# Interface mutations in a minibinder against FliS

The starting design was a 70-residue, four-helix minibinder that lay against a largely helical surface of the flagellar biosynthesis protein FliS from Rhodobacterales. All structures were predicted, and effects on binding were computed from them rather than measured.

Target sequence: MRDKPMNELSPQMIYKRTQATAVPELNDVHDLIYVTLKELHRSLAVLNEKPTFGSDVHNNHSSRALTALYVLQVSLDFDRGGEIATNLFKLYEYCRSQLVGLSTRDESADISTSLTIITELLDAWKRIK

Starting design: MKDLFKKFFKNSEEVISILVAFLAFAAEPDELSKEERLERAYKKLLKWAKRKGFSEKSAKKAFEIFKELV

Folding the sequences together gives this model.
């Protein structure tokens, strides 16, 4: 019975992988946050290439990034997470303020810093194994 | 160490369902209307929640919260 670890080849794991949907097959919060950060990073990378203001690409990725940030903020646990959760909230608020600035054509808006912040957060998140 | 980072994020059925709702919504084609993407994401969330044994009531509440964010 122990010939194959359950988490590698169980029928349920195979079924989940073959469903190949955009809905994640992940079960724990760590993996869900990681994938959500990747979606945020993808949209920030697109916006950092400065798509034409008002284009579908600009509007769609601005919306995707803002939504990802709100979902990440709603997921924070301030009671258990304390100061670190508060600091993550502030990092997300900074990113959101820059996205709002981009949407209102604020010349001081800086997507590159937000992209760097999220990239470093993703890298740190990957190393927590 | 990874367990310590999990304490910064809620792991209730509601929060997990909000995250799944976002990912399901994000996966829908941008060419579809927001309303169609929300409808498809909602169906995927409910199907996912049923498979995981999550309460349909919790998933519906989570989706209403998600809708307010988009």
């Amino acid at each position: 019975m122990r010939d194959k670890p359950m988490n590698e080849l169980s029928p349920q794991m195979i079924y989940k992988r073959t469903q190949a949907t955009a809905v994640p097959e992940l079960n724990d919060v760590h993996d869900l946050i990681y994938v959500t950060l990747k979606e945020l990073h993808r949209s920030l990378a697109v916006l950092n290439e400065k798509p034409t203001f008002g284009s579908d690409v600009h509007n769609n990725h601005s919306s995707r990034a803002l939504t990802a940030l709100y979902v990440l903020q709603v997921s924070l646990d301030f009671d258990r997470g304390g100061e670190i959760a508060t600091n993550l909230f502030k990092l997300y608020e900074y990113c959101r303020s820059q996205l709002v600035g981009l949407s209102t054509r604020d010349e001081s808006a800086d997507i590159s810093t937000s992209l760097t912040i999220i990239t470093e957060l993703l890298d740190a998140w990957k190393r927590i194994k | 160490m990874k367990d310590l980072f999990k304490k910064f994020f809620k792991n209730s059925e509601e929060v997990i369902s909000i995250l799944v709702a976002f990912l399901a919504f994000a996966a829908e084609p941008d060419e579809l209307s927001k309303e169609e993407r929300l409808e498809r994401a909602y169906k995927k969330l409910l199907k996912w929640a049923k498979r995981k044994g999550f309460s349909e009531k919790s998933a519906k509440k989570a989706f209403e919260i998600f809708k307010e964010l988009v």

Binder residues F8 and K10 formed backbone hydrogen bonds with target D77 and S75, and between them F9 sat in a mostly hydrophobic pocket. The binder's second helix laid I18, L19, F22 and L23 across a surface including target L32, T36 and V71. Each mutant was made from, and compared with, the working design, meaning the best one up to that point. Mutations always refer to the binder.

## The pocket and the interface margins

F9W enlarged the loop residue that touched target V29, I33, S75, L76 and W125. The mutant was predicted to bind about as well as the working design and was not kept. Tryptophan retained those contacts and reached target L88, suggesting that the pocket had spare room but did not reward bulk alone.

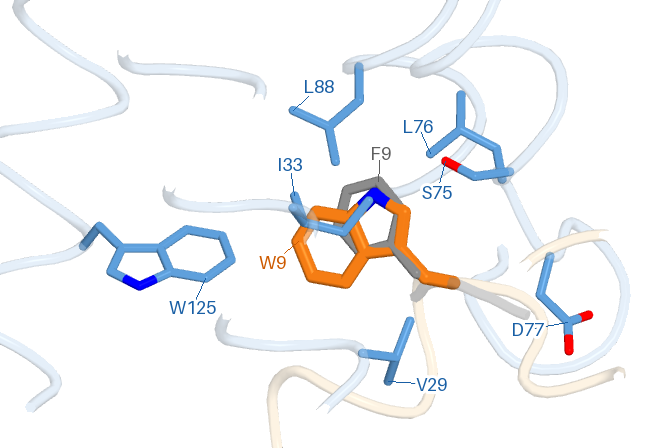
F9W, with the old side chain in gray, the new one in orange and target residues, including I33, L88 and W125, in blue. The close-ups each come from a single predicted structure, whose polar contacts are dashed; the discussion ignores those that don't recur across predictions.

R37W replaced a third-helix arginine lying near the like charge of target R64. The computed outcome was negative for binding, and arginine was retained. The mutant could not be placed reliably on the target, so any relief of repulsion may have been outweighed by the cost of accommodating a bulky ring.

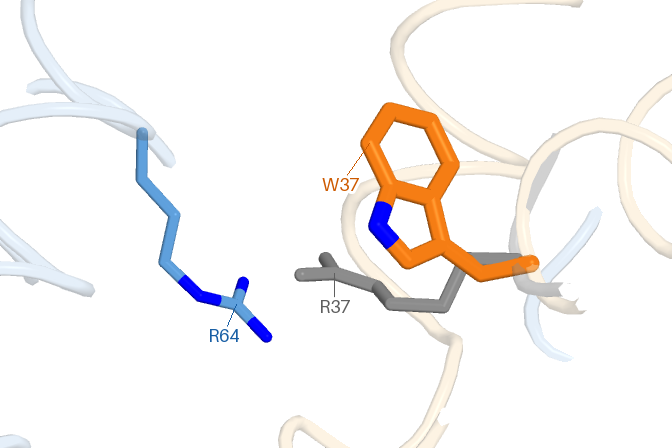
R37W beside target R64, with the mutant superimposed on the earlier design's pose.

K7Q removed the charge from a first-helix residue resting against target R80. It left predicted binding essentially unchanged and was set aside. Glutamine still touched R80 and added a backbone hydrogen bond with target G81, so the charge appeared to matter little.

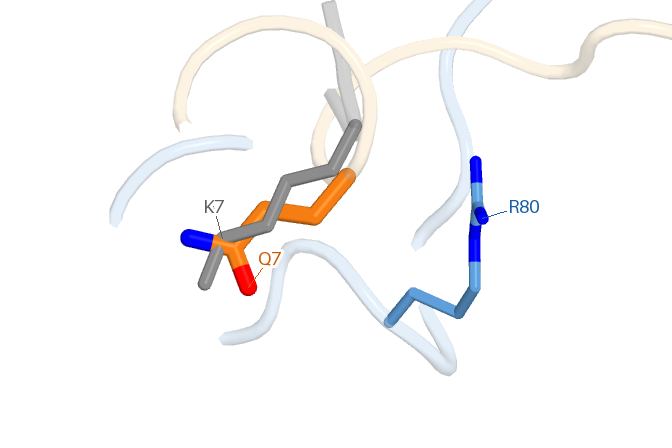
K7Q beside target R80.

R51L altered a third-helix residue with no persistent target contact. The mutant was expected to bind much as the working design did and was not adopted. Leucine likewise found no stable partner, consistent with that result, although binder K2 gained a contact with target H30.

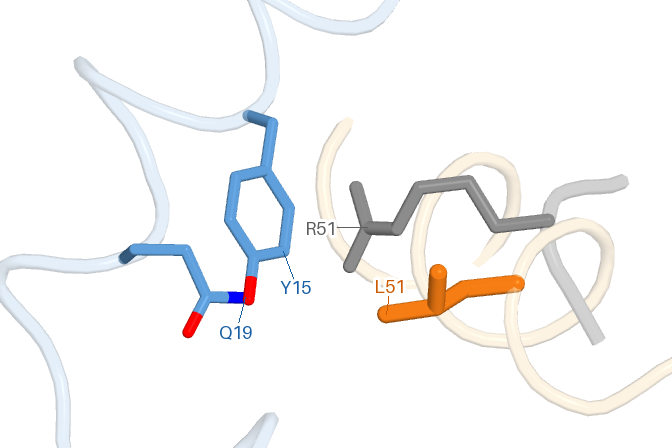
R51L with target Y15 and Q19.

N11V/R37Y changed a loop asparagine that grazed target V29, together with the arginine near target R64. The computed effect on binding was unfavorable, and the pair was dropped. No dependable model of the complex emerged. The result echoed R37W and might reflect a poor fit for aromatic rings at position 37, but N11V could also have contributed.

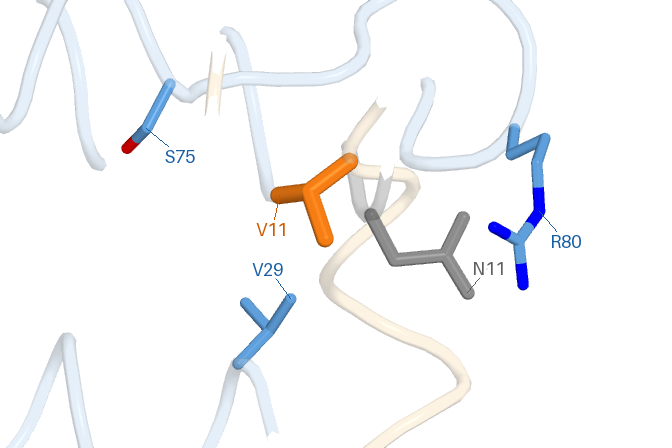
N11V near target V29, S75 and R80, with the mutant superimposed on the earlier design's pose.

## The second helix and its neighbors

A27E lengthened a second-helix residue that only brushed target A22. It rendered the binder more potent in the predictions, and this mutant became the working design. Glutamate lay against target V23 and hydrogen-bonded to its backbone, while binder R51 gained a bond to the backbone of target L26. The longer side chain probably reached a backbone amide that could donate to its carboxylate.

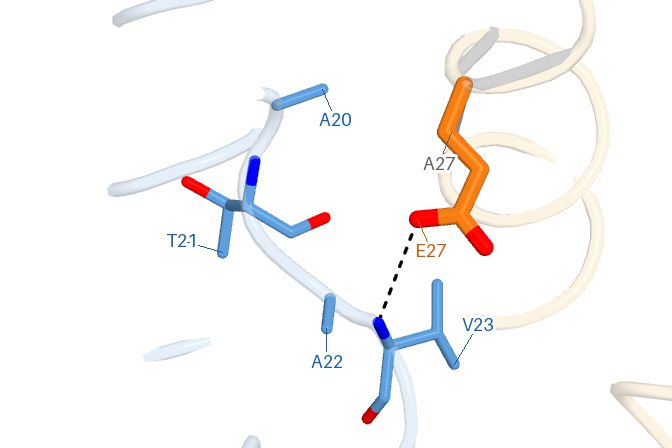
A27E with target A20, T21, A22 and V23, the old binder superimposed on the new pose.

F22Y/L23F altered two central residues: F22 contacted target T36, E39, T67, A68 and V71, and L23 contacted target L32, V35 and T36. The mutant was predicted to bind far less avidly than the working design and was discarded. Its position on the target was uncertain. An added hydroxyl and a larger side chain may have crowded a close-fitting surface, though their effects were not separated.

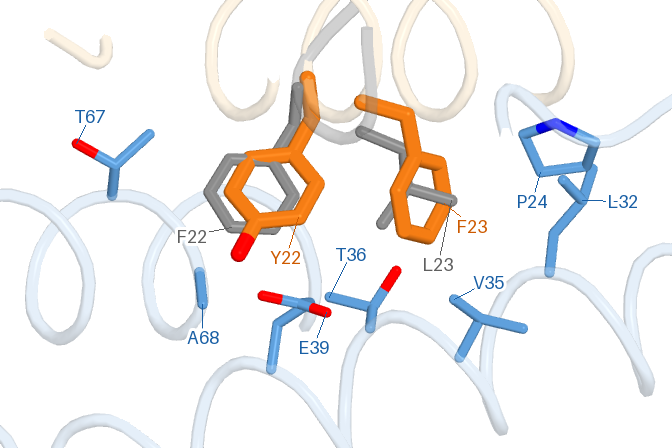
F22Y/L23F with target residues including L32, V35, T36, E39 and T67.

K6D/W48E introduced two acidic residues. Binder K6 had made a backbone hydrogen bond to target R80, while W48 had rested on target V23 and P24 and bonded to the L26 backbone. The computed outcome was negative for binding, and neither mutation was kept. D6 preserved its bond, but E48 retained only the P24 contact. Losing the indole was a plausible, unisolated cause, despite new contacts from binder I16 and E31 to target L32 and M6, respectively.

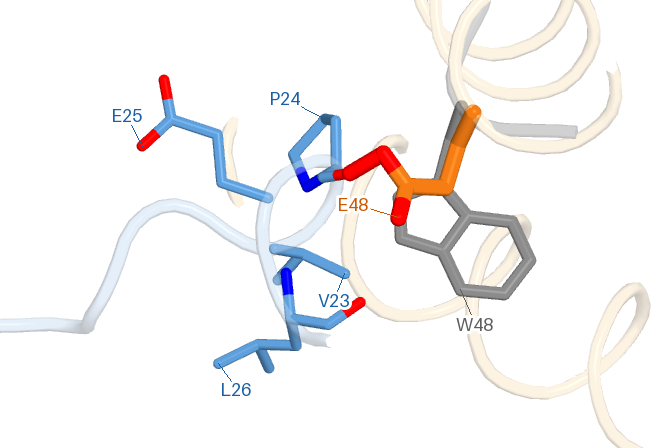
W48E with target V23, P24, E25 and L26.

A24F placed a large ring where a second-helix alanine had lightly touched target V23. It made the binder much less potent in the modelling and was rejected. No binding arrangement could be assigned with confidence, possibly because the space accommodated only a small side chain.

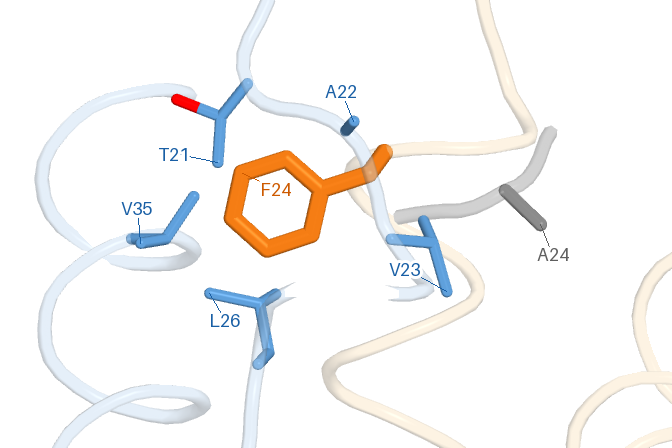
A24F near target V23, L26 and V35, with the mutant superimposed on the earlier design's pose.

K43N changed a third-helix lysine that lacked a lasting target contact. The mutant was expected to bind about as avidly as the working design, which stayed in place. Asparagine was similarly unengaged, suggesting that this position contributed little to the interface.

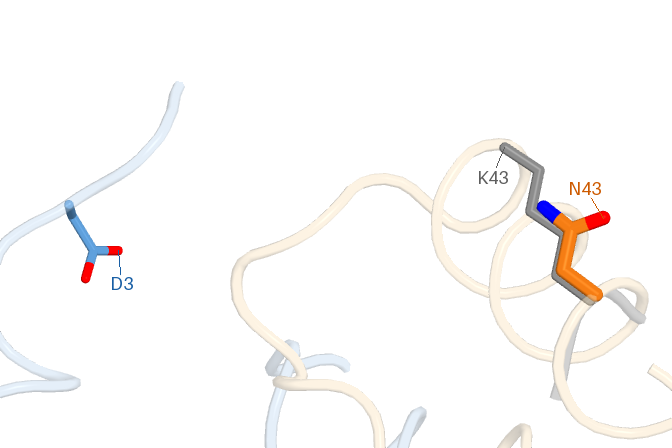
K43N with target D3.

## The pocket and its rim

F9Y added a hydroxyl to the ring enclosed by target I33, S75, L76 and W125. The computed outcome was strongly positive for binding, and F9Y joined A27E in the working design. Tyrosine kept those contacts, reached target L88 and hydrogen-bonded to target Y92. Elsewhere, binder N11, I16 and V20 gained contacts, while L23 and R51 lost some. Because tryptophan had also reached L88 without benefit, the Y92 bond or the wider repacking was the likelier explanation in this background.

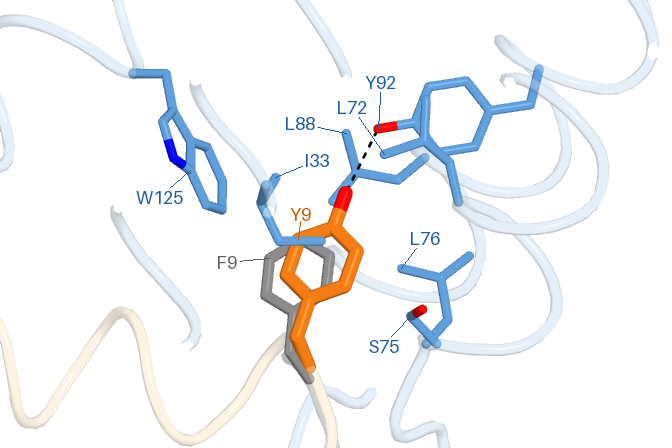
F9Y among target residues including I33, L76, L88, Y92 and W125.

I16H put a polar ring in place of a second-helix side chain touching target V29 and L32. It left the binder with about the same predicted potency and was not carried forward. Histidine kept both contacts and added target D28, which also formed a salt bridge with binder K6. Contacts lost by binder N11 and V20 may have offset these gains.

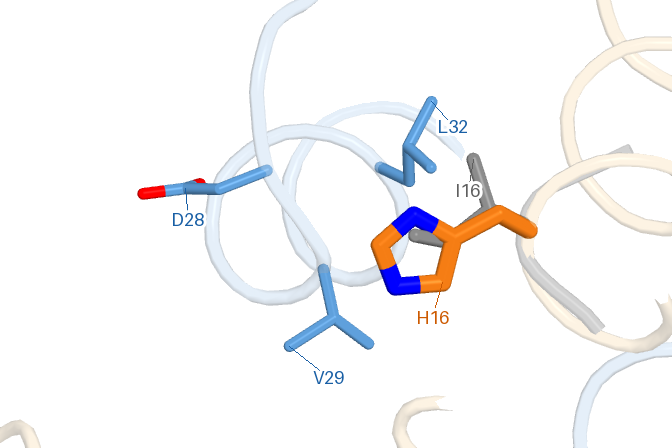
I16H with target D28, V29 and L32.

In K10N/E27K, the original lysine had touched target L76 and D77 and bonded to the S75 backbone, while the glutamate had touched target A20 and bonded to the V23 backbone. The mutant was predicted to bind far less avidly and was discarded. N10 kept only its backbone bond, and K27 had no stable partner. Asparagine was probably too short to replace the lysine's packing, and a lysine side chain cannot accept a hydrogen bond as glutamate does. Either loss could have dominated.

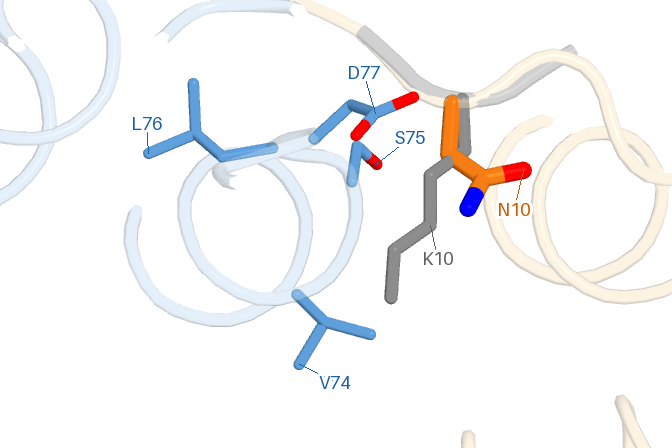
K10N with target V74, S75, L76 and D77.

K6E/F8H changed a lysine that by then had no steady contact and a phenylalanine that lay against target G81 and I84, its backbone bonded to target D77. The computed effect on binding was negative, and the pair was dropped. H8 kept the same partners and E6 had none, so the contacts did not explain the decline.

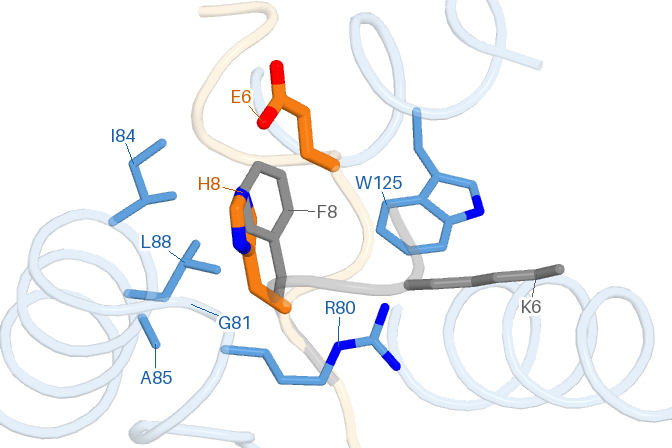
K6E/F8H with target residues including R80, G81 and I84.

## Along the target surface from T67 to L76

V15S/L69V trimmed two hydrophobic residues: V15 in the second helix touched target S75, and L69 in the fourth touched target Y70 and V71. The pair rendered the binder more potent in the predictions, and both entered the working design. S15 only grazed S75 and V69 kept just Y70, but binder K10 gained packing against S75 and a hydrogen bond to the backbone of target V74. Smaller side chains may have let that loop settle closer, although binder M1, N11 and I16 lost contacts. Neither mutation was tested alone.

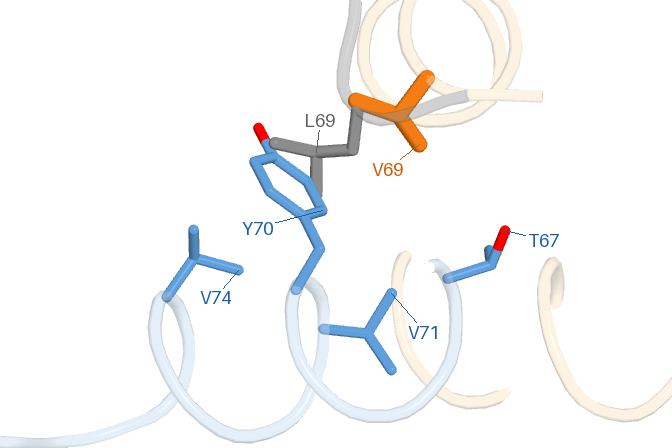
L69V with target T67, Y70, V71 and V74.

Y9F reverted the pocket tyrosine, which had touched target I33, S75, L76, L88 and W125 and bonded to target Y92 and, through its backbone, R80. The mutant was expected to bind about as well as the working design, so tyrosine stayed. Phenylalanine lost L88 and both bonds, while binder E27 regained target V23 and binder R51 shifted from target P24 to the L26 backbone. Tyrosine's advantage thus appeared to depend on the surrounding sequence, and the Y92 bond alone seemed insufficient to explain it.

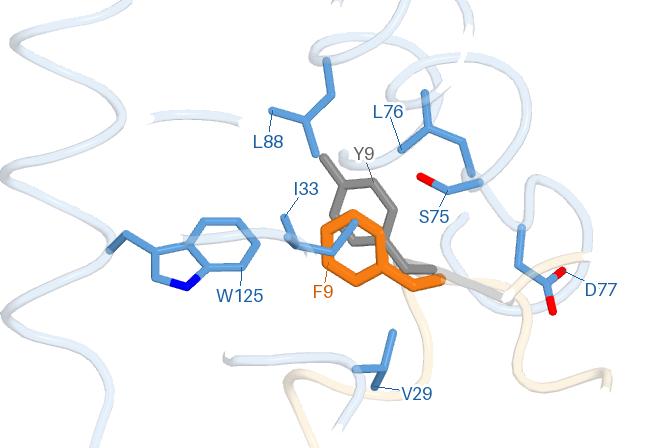
Y9F among target residues including I33, L76, L88 and W125.

V70Y enlarged the binder's C-terminal residue, which made only glancing contact with target T67. The computed outcome was negative for binding, and valine was retained. Tyrosine rested against T67, and binder R51 again moved from target P24 to L26, but these changes offered no clear reason for the loss.

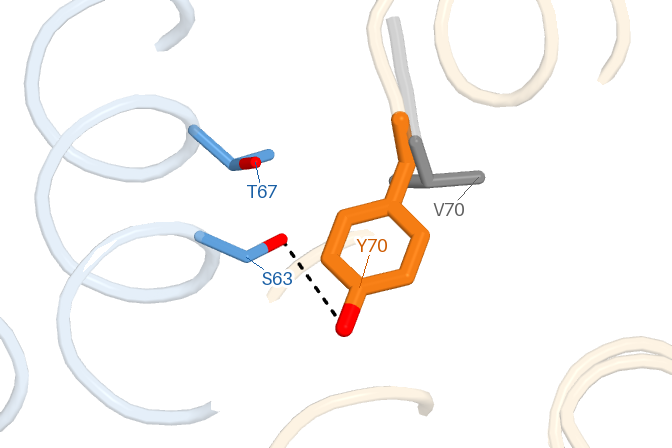
V70Y with target S63 and T67.

## The interface as a whole

The best design was F9Y/V15S/A27E/L69V. Its interface was modelled with confidence, and its predicted binding was far better than that of the starting design.

Final design: MKDLFKKFYKNSEESISILVAFLAFAEEPDELSKEERLERAYKKLLKWAKRKGFSEKSAKKAFEIFKEVV

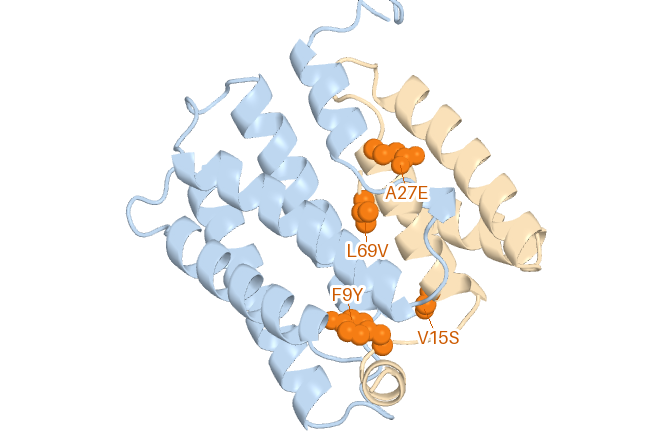
The final complex, with the target in pale blue, the binder in pale orange and side chains differing from the start as orange spheres.

The predictions favored an aromatic residue at binder position 9, in the pocket lined by target I33, L76 and W125. Tyrosine matched or far exceeded phenylalanine, depending on background, whereas tryptophan added nothing. The preferred designs flanked it with F8 and K10, both bonded to the target backbone, and kept hydrophobic L19, F22 and L23 on the second helix. They also had a hydrogen-bond acceptor, glutamate, at position 27, although its bond to target V23 did not persist in the final model. Tryptophan at 48 and the smaller S15/V69 pair completed the favored set.

The predictions argued against large rings at binder positions 24, 37 and 70, and against enlarging 22 and 23 together. Paired mutations that removed F8, W48, or both K10 and E27 were also disfavored, while the substitutions tried at 7, 16, 43 and 51 made little difference. Overall, modelled binding appeared to depend more on a close fit and well-placed hydrogen bonds than on added bulk.